# Side-chain replacements in a minibinder for a DUF2383 protein

Target, a DUF2383 domain-containing protein from Pirellulaceae: MSLETKTKLTAETLSIVQELVKINVDSRDTFLELADVTGNASVAIMFRELAGERNRNVAELESLMNFNREKPDESASVAATYHRILIGLRSALGAGTATMLNEAESAEQKIQDKYEEVLKREPGSAVSDILHRQYGAVRAAHERVRAIRDAHRRAS

Starting minibinder, 63 residues: SGYEPEKYAKMNPDQKKWFDFLRGARALAKYLKDNSTSKKKIAHLDRKYRFITKQMNKVMEAV

Backbone model:
């Protein structure tokens, strides 16, 4: 077993970090699209705040890759591009804040599931403390979105 | 950018499905834009049209 530090990550750990860069970029861009199309001002503000949180995750993960002389790949997935197009069109077709909150909750479930998957796959990496902290923030964001979605459903 | 039949013919089935979705989505964005009187909605749909065009160009460049 090779000794792993934050300045000398294994190939497996770097692969995990790259996977998390991509899903945080997808999440950031989804929240930006949701913020752009959501008519409820307080919900749109929340979406912009969460996009900022994802962007900070991206910066932190990319710093780890750069420190290990790896160039991050921020390219959007086809699935995320598909989803962002549908969000925009559904809004133009009259979909309201409830639909956008449903989309946000679904996207948050995906990124939460990704963090859980990578932490199970590589539980003792040199970046485990960073990944667990990011996971905690993702869980908190998901619970916030779910709570607001549920409150919006009760008020409608 | 315009449809290029030679490039479309070279696409694998997954590329064709994605391209067909993009083409339909762009047509819908244009239709909704042309039938809207809201300046905000028109600007949003124009941005979607241009974004989808960029994605269509990426698929054609990949073949």
């Amino acid at each position: 077993m090779s000794l792993e530090t934050k300045t000398k990550l294994t190939a497996e750990t770097l692969s995990i970090v790259q996977e998390l860069v991509k899903i945080n970029v997808d999440s950031r861009d989804t929240f930006l699209e949701l913020a752009d199309v959501t008519g409820n001002a307080s919900v749109a503000i929340m979406f912009r705040e969460l996009a900022g949180e994802r962007n900070r995750n991206v910066a932190e993960l990319e710093s780890l890759m750069n420190f290990n002389r790896e160039k991050p790949d921020e390219s959007a997935s086809v699935a995320a591009t598909y989803h962002r197009i549908l969000i925009g069109l559904r809004s133009a077709l009259g979909a309201g804040t409830a639909t956008m909150l449903n989309e946000a909750e679904s996207a948050e479930q995906k990124i939460q599931d990704k963090y859980e998957e990578v932490l199970k796959r590589e539980p003792g990496s040199a970046v485990s403390d960073i990944l667990h902290r990011q996971y905690g923030a993702v869980r908190a964001a998901h619970e916030r979105v779910r709570a607001i979605r549920d409150a919006h459903r009760r008020a409608s | 950018s315009g449809y290029e039949p030679e490039k479309y013919a070279k696409m694998n089935p997954d590329q064709k499905k994605w391209f067909d979705f993009l083409r339909g989505a762009r047509a819908l964005a244009k239709y909704l834009k042309d039938n809207s009187t809201s300046k905000k909605k028109i600007a949003h749909l124009d941005r979607k049209y241009r974004f989808i065009t960029k994605q269509m160009n990426k698929v054609m460049e990949a073949v």

The site was mostly helical. One target stretch presented Val78, Thr81, Tyr82, Arg84, Ile85, Gly88, Leu89, Ala92 and Leu93, flanked by Glu33, Asp36, Val37 and the loop residue Thr38. The binder faced it with its second and third helices. All structures and outcomes were computed, with each effect inferred by comparing predicted complexes, and nothing was measured.

## 1. F21A + A29S + L45A

This design ranked far worse than the start and had no reliable pose. Binder Phe21 had rested on target Tyr82, Ile85 and Leu86, and binder Leu45 on target Ala92, while position 29 only grazed the target. Two alanines probably removed too much nonpolar surface, though no replacement was isolated.

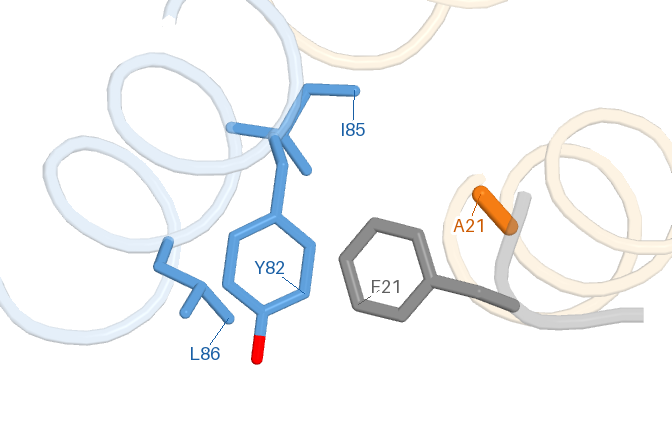
F21A overlaid on the earlier pose by target Tyr82, Ile85 and Leu86, with old side chains gray, new ones orange and target residues blue. Throughout, dashed lines are the polar contacts of just the one model drawn; the text follows the consensus of the predictions, so the two can differ.

## 2. G2L + W18F + F51S

The combination was computed to be strongly unfavorable, leaving the binder's placement uncertain. Binder Trp18 had covered target Val78, Thr81 and Tyr82, and binder Phe51 had met target Thr81, Arg84 and Ile85. Shrinking both plausibly uncovered this end of the site. The binder's loop position 2 had made no lasting contact.

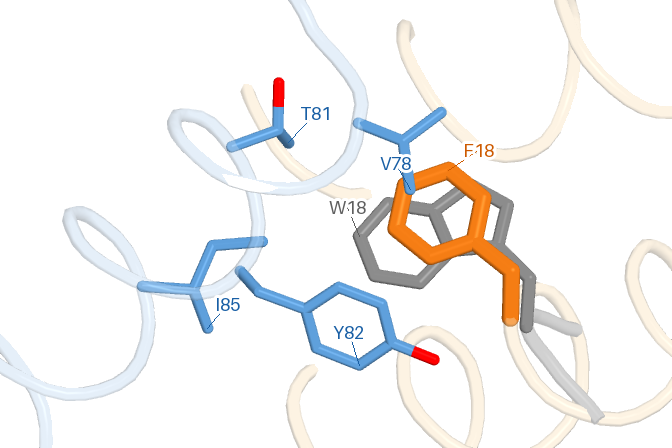
W18F beside target Val78, Thr81, Tyr82 and Ile85.

## 3. F21R + A29K + I52V

A large loss of affinity was expected, and no dependable complex emerged. The replacements put a charge where binder Phe21 had met hydrophobic residues, added another near target Leu89, and shortened binder Ile52 beside target Ile85. Any of these could have contributed.

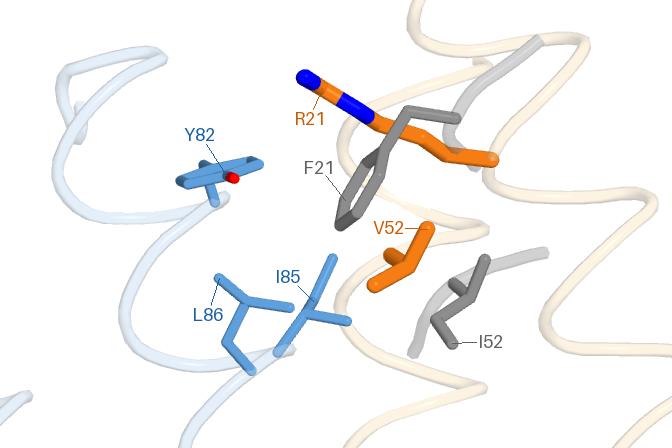
F21R + I52V overlaid on the earlier pose near target Tyr82, Ile85 and Leu86.

## 4. L28N

Asparagine here ranked far worse. Like the leucine before it, binder Asn28 only brushed target Leu89, but binder Lys41 and His44 stopped packing against target Ala92 and Gly88. The polar amide may have disturbed a nonpolar environment that positioned the third helix.

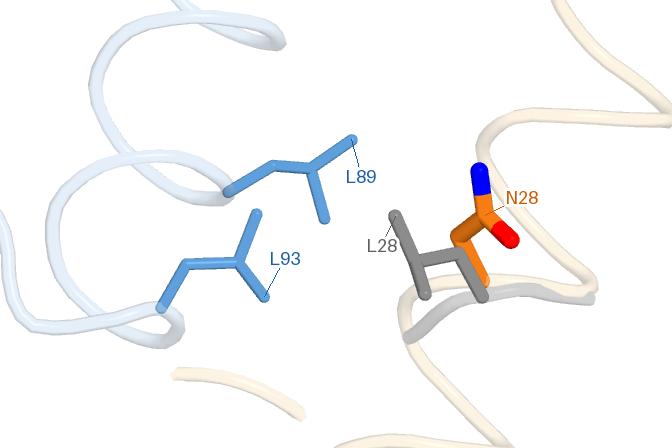
L28N near target Leu89 and Leu93.

## 5. I52M

This replacement was computed to be unfavorable. Binder Met52 still lay against target Ile85, but Lys41 and His44 of the binder lost their hydrogen bonds to the target backbone at Ala92 and Gly88, and the packing on Ala92 by Lys41 went too. Branched isoleucine may have seated the helix better than flexible methionine.

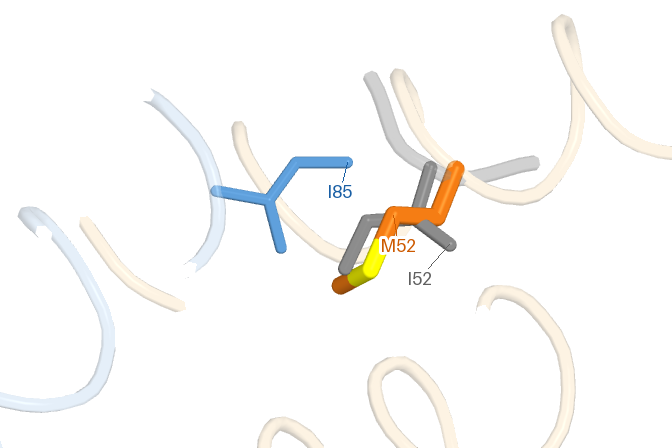
I52M against target Ile85.

## 6. K48L

Leucine was expected to enhance affinity, and this became the working design. Binder Lys48 had formed a salt bridge with target Glu33, whereas Leu48 settled onto target Ile85, Gly88 and Leu89. Glycine leaves a hollow on a helix surface, which leucine probably filled.

Binder His44 traded its hydrogen bond to the target's Gly88 backbone for one to Glu33 and reached target Val37. Binder Leu28 closed onto target Leu89, although binder Lys41 no longer packed against target Ala92.

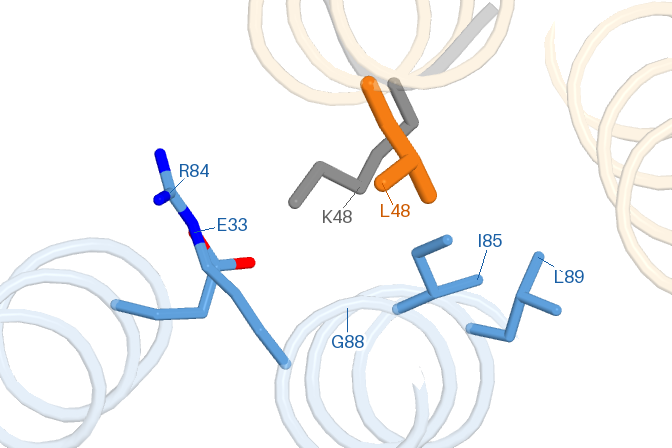
K48L among target Glu33, Ile85, Gly88 and Leu89.

## 7. L48R

Arginine ranked worse than the working design. It restored the salt bridge to target Glu33 but gave up leucine's nonpolar contacts, and binder His44 lost its hold on target Glu33 and Gly88. As with lysine, the charge pair seemed worth less than filling the hollow.

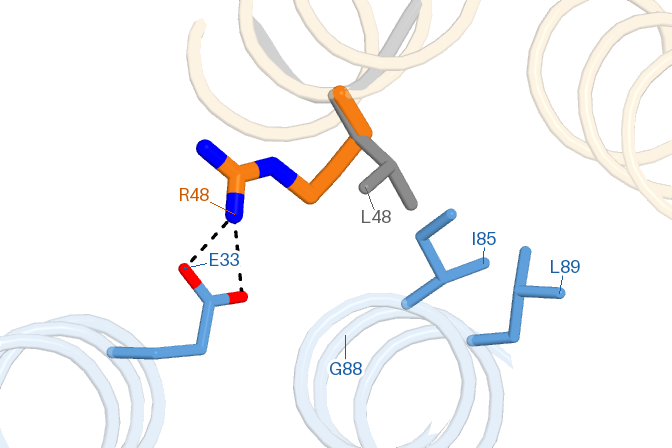
L48R with target Glu33, Ile85, Gly88 and Leu89.

## 8. A25E + L32A + I52E

Together these were computed to be highly unfavorable, with no trustworthy binding mode. Binder positions 25 and 52 had both faced target Ile85, a poor partner for carboxylates. Alanine also removed the side chain with which binder Leu32 had reached target Leu93.

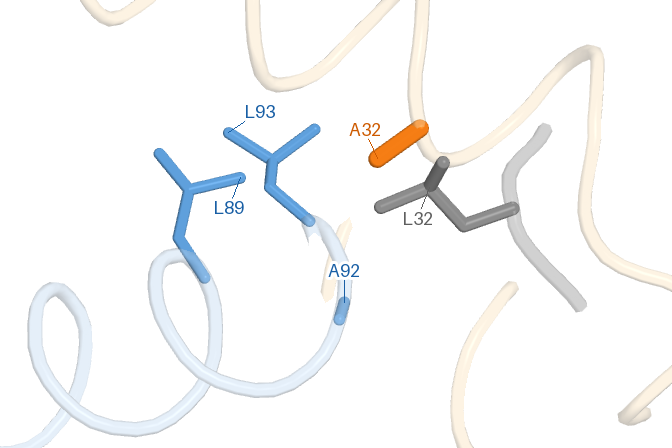
L32A near target Leu89, Ala92 and Leu93.

## 9. W18R + A25V + R47Q

The design ranked far worse and could not be placed with confidence. It exchanged the broad ring of binder Trp18 for a charged chain, added bulk at position 25, and removed the charge that had paired binder Arg47 with target Asp36. Their separate costs remained unknown.

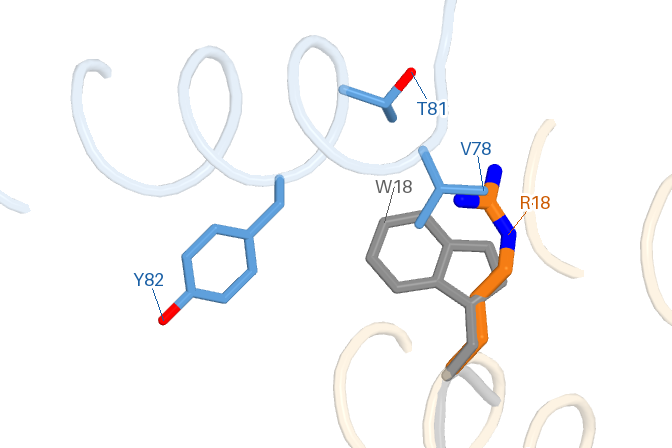
W18R overlaid on the earlier pose by target Val78, Thr81 and Tyr82.

## 10. D34E + F51M + K58S

This set ranked better, and all three replacements were carried forward. Binder Met51 kept phenylalanine's contact with target Ile85 but not those with Thr81 and Arg84. Binder positions 34 and 58 had no persistent target contact before or after. The contacts did not explain the gain, and no single replacement could be credited.

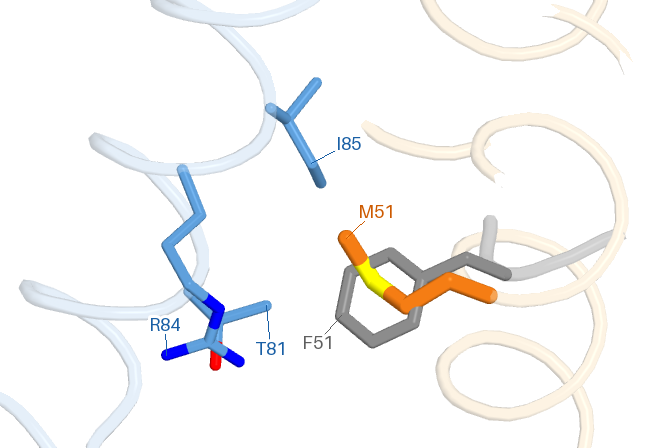
F51M beside target Thr81, Arg84 and Ile85.

## 11. A25I

Isoleucine was expected to reduce affinity sharply. Binder Ala25 had lightly touched target Ile85 and Leu89, while Ile25 grazed only Ile85, and binder Phe21 came away from target Ile85 and Leu86. The larger side chain probably acted as a wedge where there was room for little more than a methyl group.

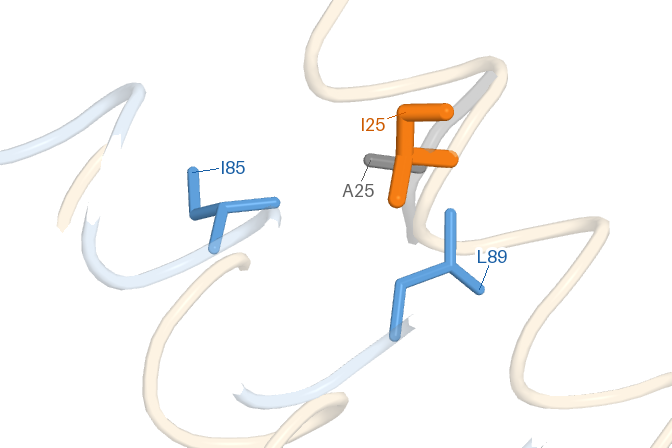
A25I facing target Ile85 and Leu89.

## 12. L32E + L45E + L48F

These replacements were computed to be very unfavorable, and the docking became unreliable. Glutamates displaced the binder leucines that had covered target Leu93 and Ala92, while a ring took the place of leucine over target Gly88. Buried charge and crowding were both plausible causes.

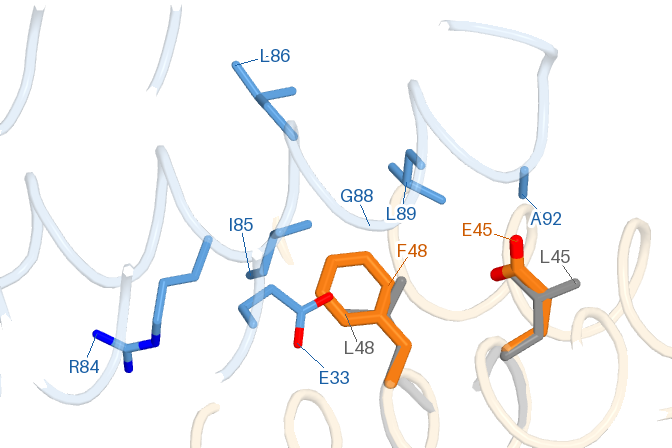
L48F + L45E overlaid on the earlier pose near target Ile85, Gly88, Leu89 and Ala92.

## 13. P5M

The ranking was essentially unchanged, so proline stayed. Neither residue at this position in the binder's first helix made steady contact with the target, consistent with a neutral result.

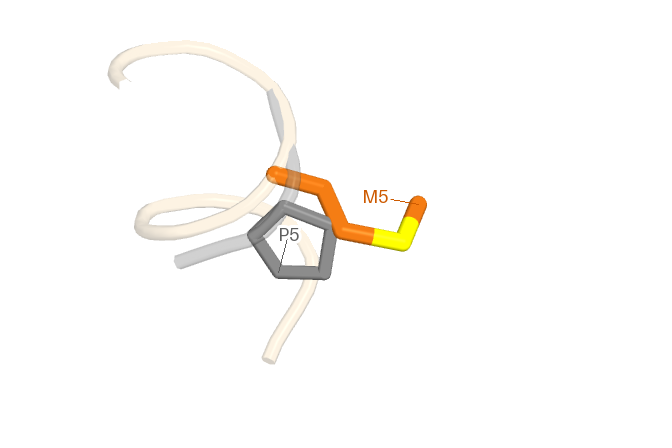
P5M, with no target residue close enough to be drawn.

## 14. L48F

On its own, phenylalanine ranked far worse. Binder Phe48 retained leucine's contacts with target Ile85, Gly88 and Leu89 and also reached Glu33. Touching more of the target did not help, perhaps because the rigid ring fitted the hollow poorly and pressed against a carboxylate.

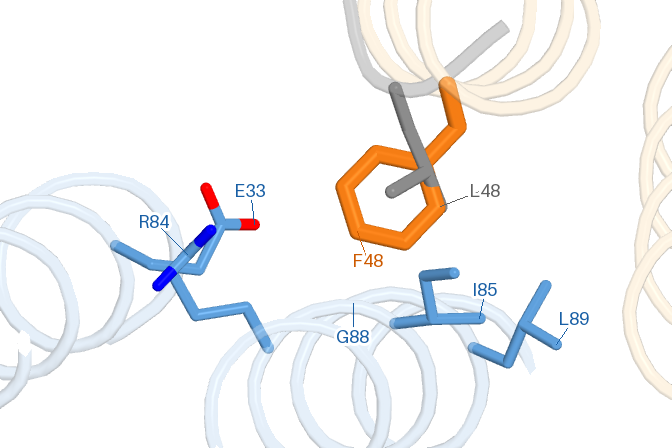
L48F among target Glu33, Ile85, Gly88 and Leu89.

## 15. L32V

A reduction in affinity was expected for valine. The shorter binder side chain met target Ala92 instead of Leu93. Binder Lys41 gained a hydrogen bond to the target's Ala92 backbone, but this apparently did not make up for leucine's reach.

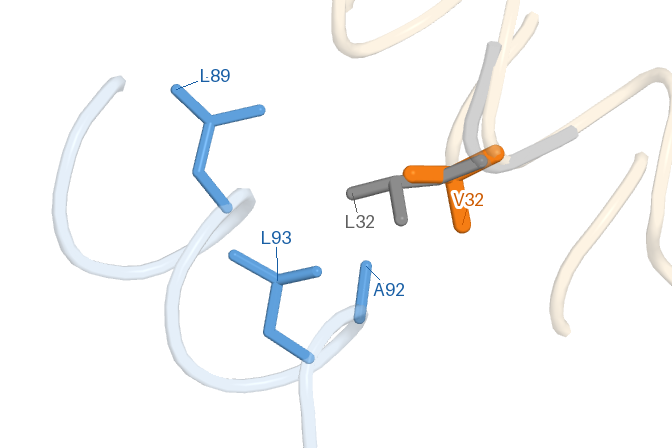
L32V near target Leu89, Ala92 and Leu93.

## 16. L28F + H44N + Q55N

The trio was computed to be favorable and entered the working design. Binder Phe28 extended leucine's coverage from target Leu89 to Leu93. Binder Asn44 hydrogen-bonded to the backbone of target Asp36, where histidine had leaned on Val37, and binder Asn55 largely withdrew from glutamine's contact with target Thr81.

Elsewhere, binder Lys41 gained a hydrogen bond to the target's Ala92 backbone, and binder Phe21 left target Leu86. Wider hydrophobic coverage and the backbone bonds may have helped, but their shares could not be separated.

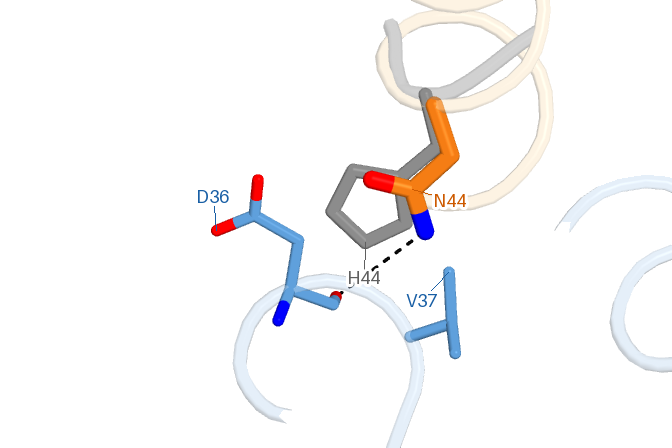
H44N beside target Asp36 and Val37.

## 17. F21V

Valine ranked worse. Binder Phe21 had spanned target Tyr82 and Ile85, whereas Val21 reached only Tyr82. Nonpolar character alone seemed insufficient without the size to bridge both.

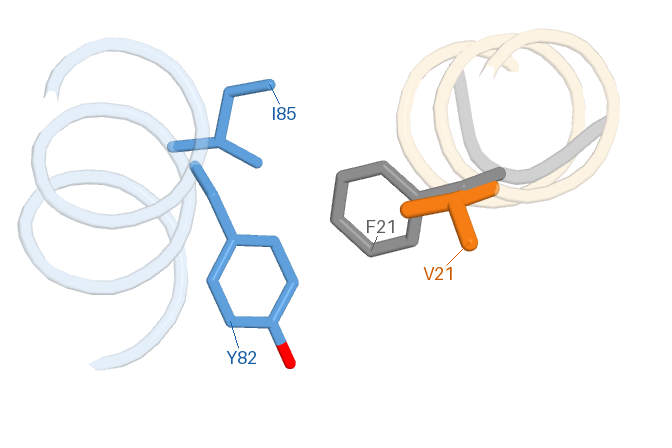
F21V against target Tyr82 and Ile85.

## 18. A25Q + F28Y + I52R

This design was expected to lose much affinity, and its pose was unresolved. It enlarged binder Ala25, added a hydroxyl to the ring that had covered target Leu89 and Leu93, and placed a charge by target Ile85. Each brought a polar group toward a hydrophobic surface, a likely shared problem.

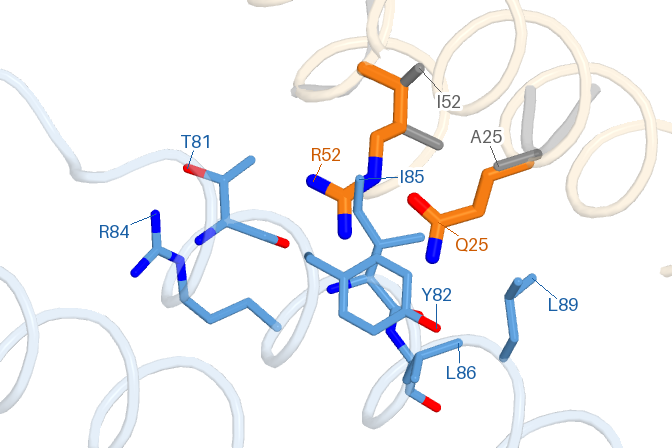
A25Q + I52R overlaid on the earlier pose near target Tyr82, Ile85 and Leu89.

## 19. A25T + R47K + L48Y

The combination ranked far worse, without a credible pose. Binder Arg47 had packed and paired with target Asp36, and lysine preserved its charge but not its shape. The added bulk at binder positions 25 and 48 echoed A25I and L48F, so crowding was a reasonable suspicion.

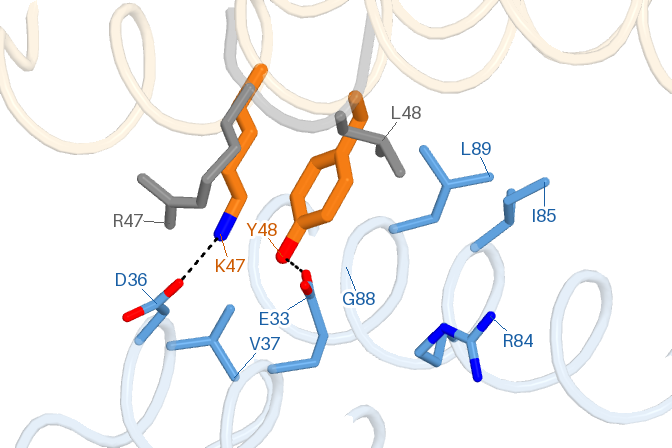
L48Y + R47K near target Glu33, Asp36, Ile85, Gly88 and Leu89.

## The resulting binder and what the target wants

Design 16 was the best overall, carrying L28F + D34E + H44N + K48L + F51M + Q55N + K58S. It ranked far better than the start, and its interface was predicted with confidence.

Final sequence: SGYEPEKYAKMNPDQKKWFDFLRGARAFAKYLKENSTSKKKIANLDRLYRMITKNMNSVMEAV

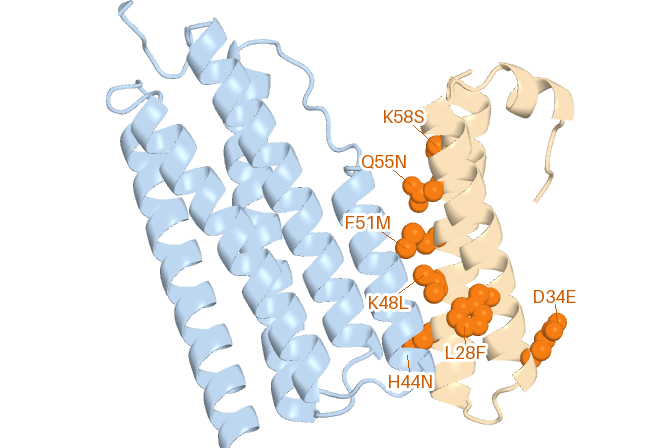
The final complex, with the target pale blue, the binder pale orange and side chains that differ from the start as orange spheres.

The predictions favored a well-fitted hydrophobic strip along the target helix from Val78 to Leu93. Single replacements supported leucine at binder position 48 over target Ile85, Gly88 and Leu89, a large nonpolar ring at 21, small alanine at 25, a hydrophobic residue at 28, leucine at 32 to reach target Leu93, and isoleucine at 52 against target Ile85.

Binder Trp18, Leu45 and Met51 completed the strip. At its edge, binder Lys41 and Asn44 bonded to the target backbone, and binder Arg47 paired with target Asp36. These positions were never varied alone, so their preferences were less certain.

The predictions argued against polar or charged groups within the strip, shorter side chains at binder positions 21 and 32, added bulk at 25, an aromatic ring at 48, and giving up leucine's fit there for a salt bridge to target Glu33.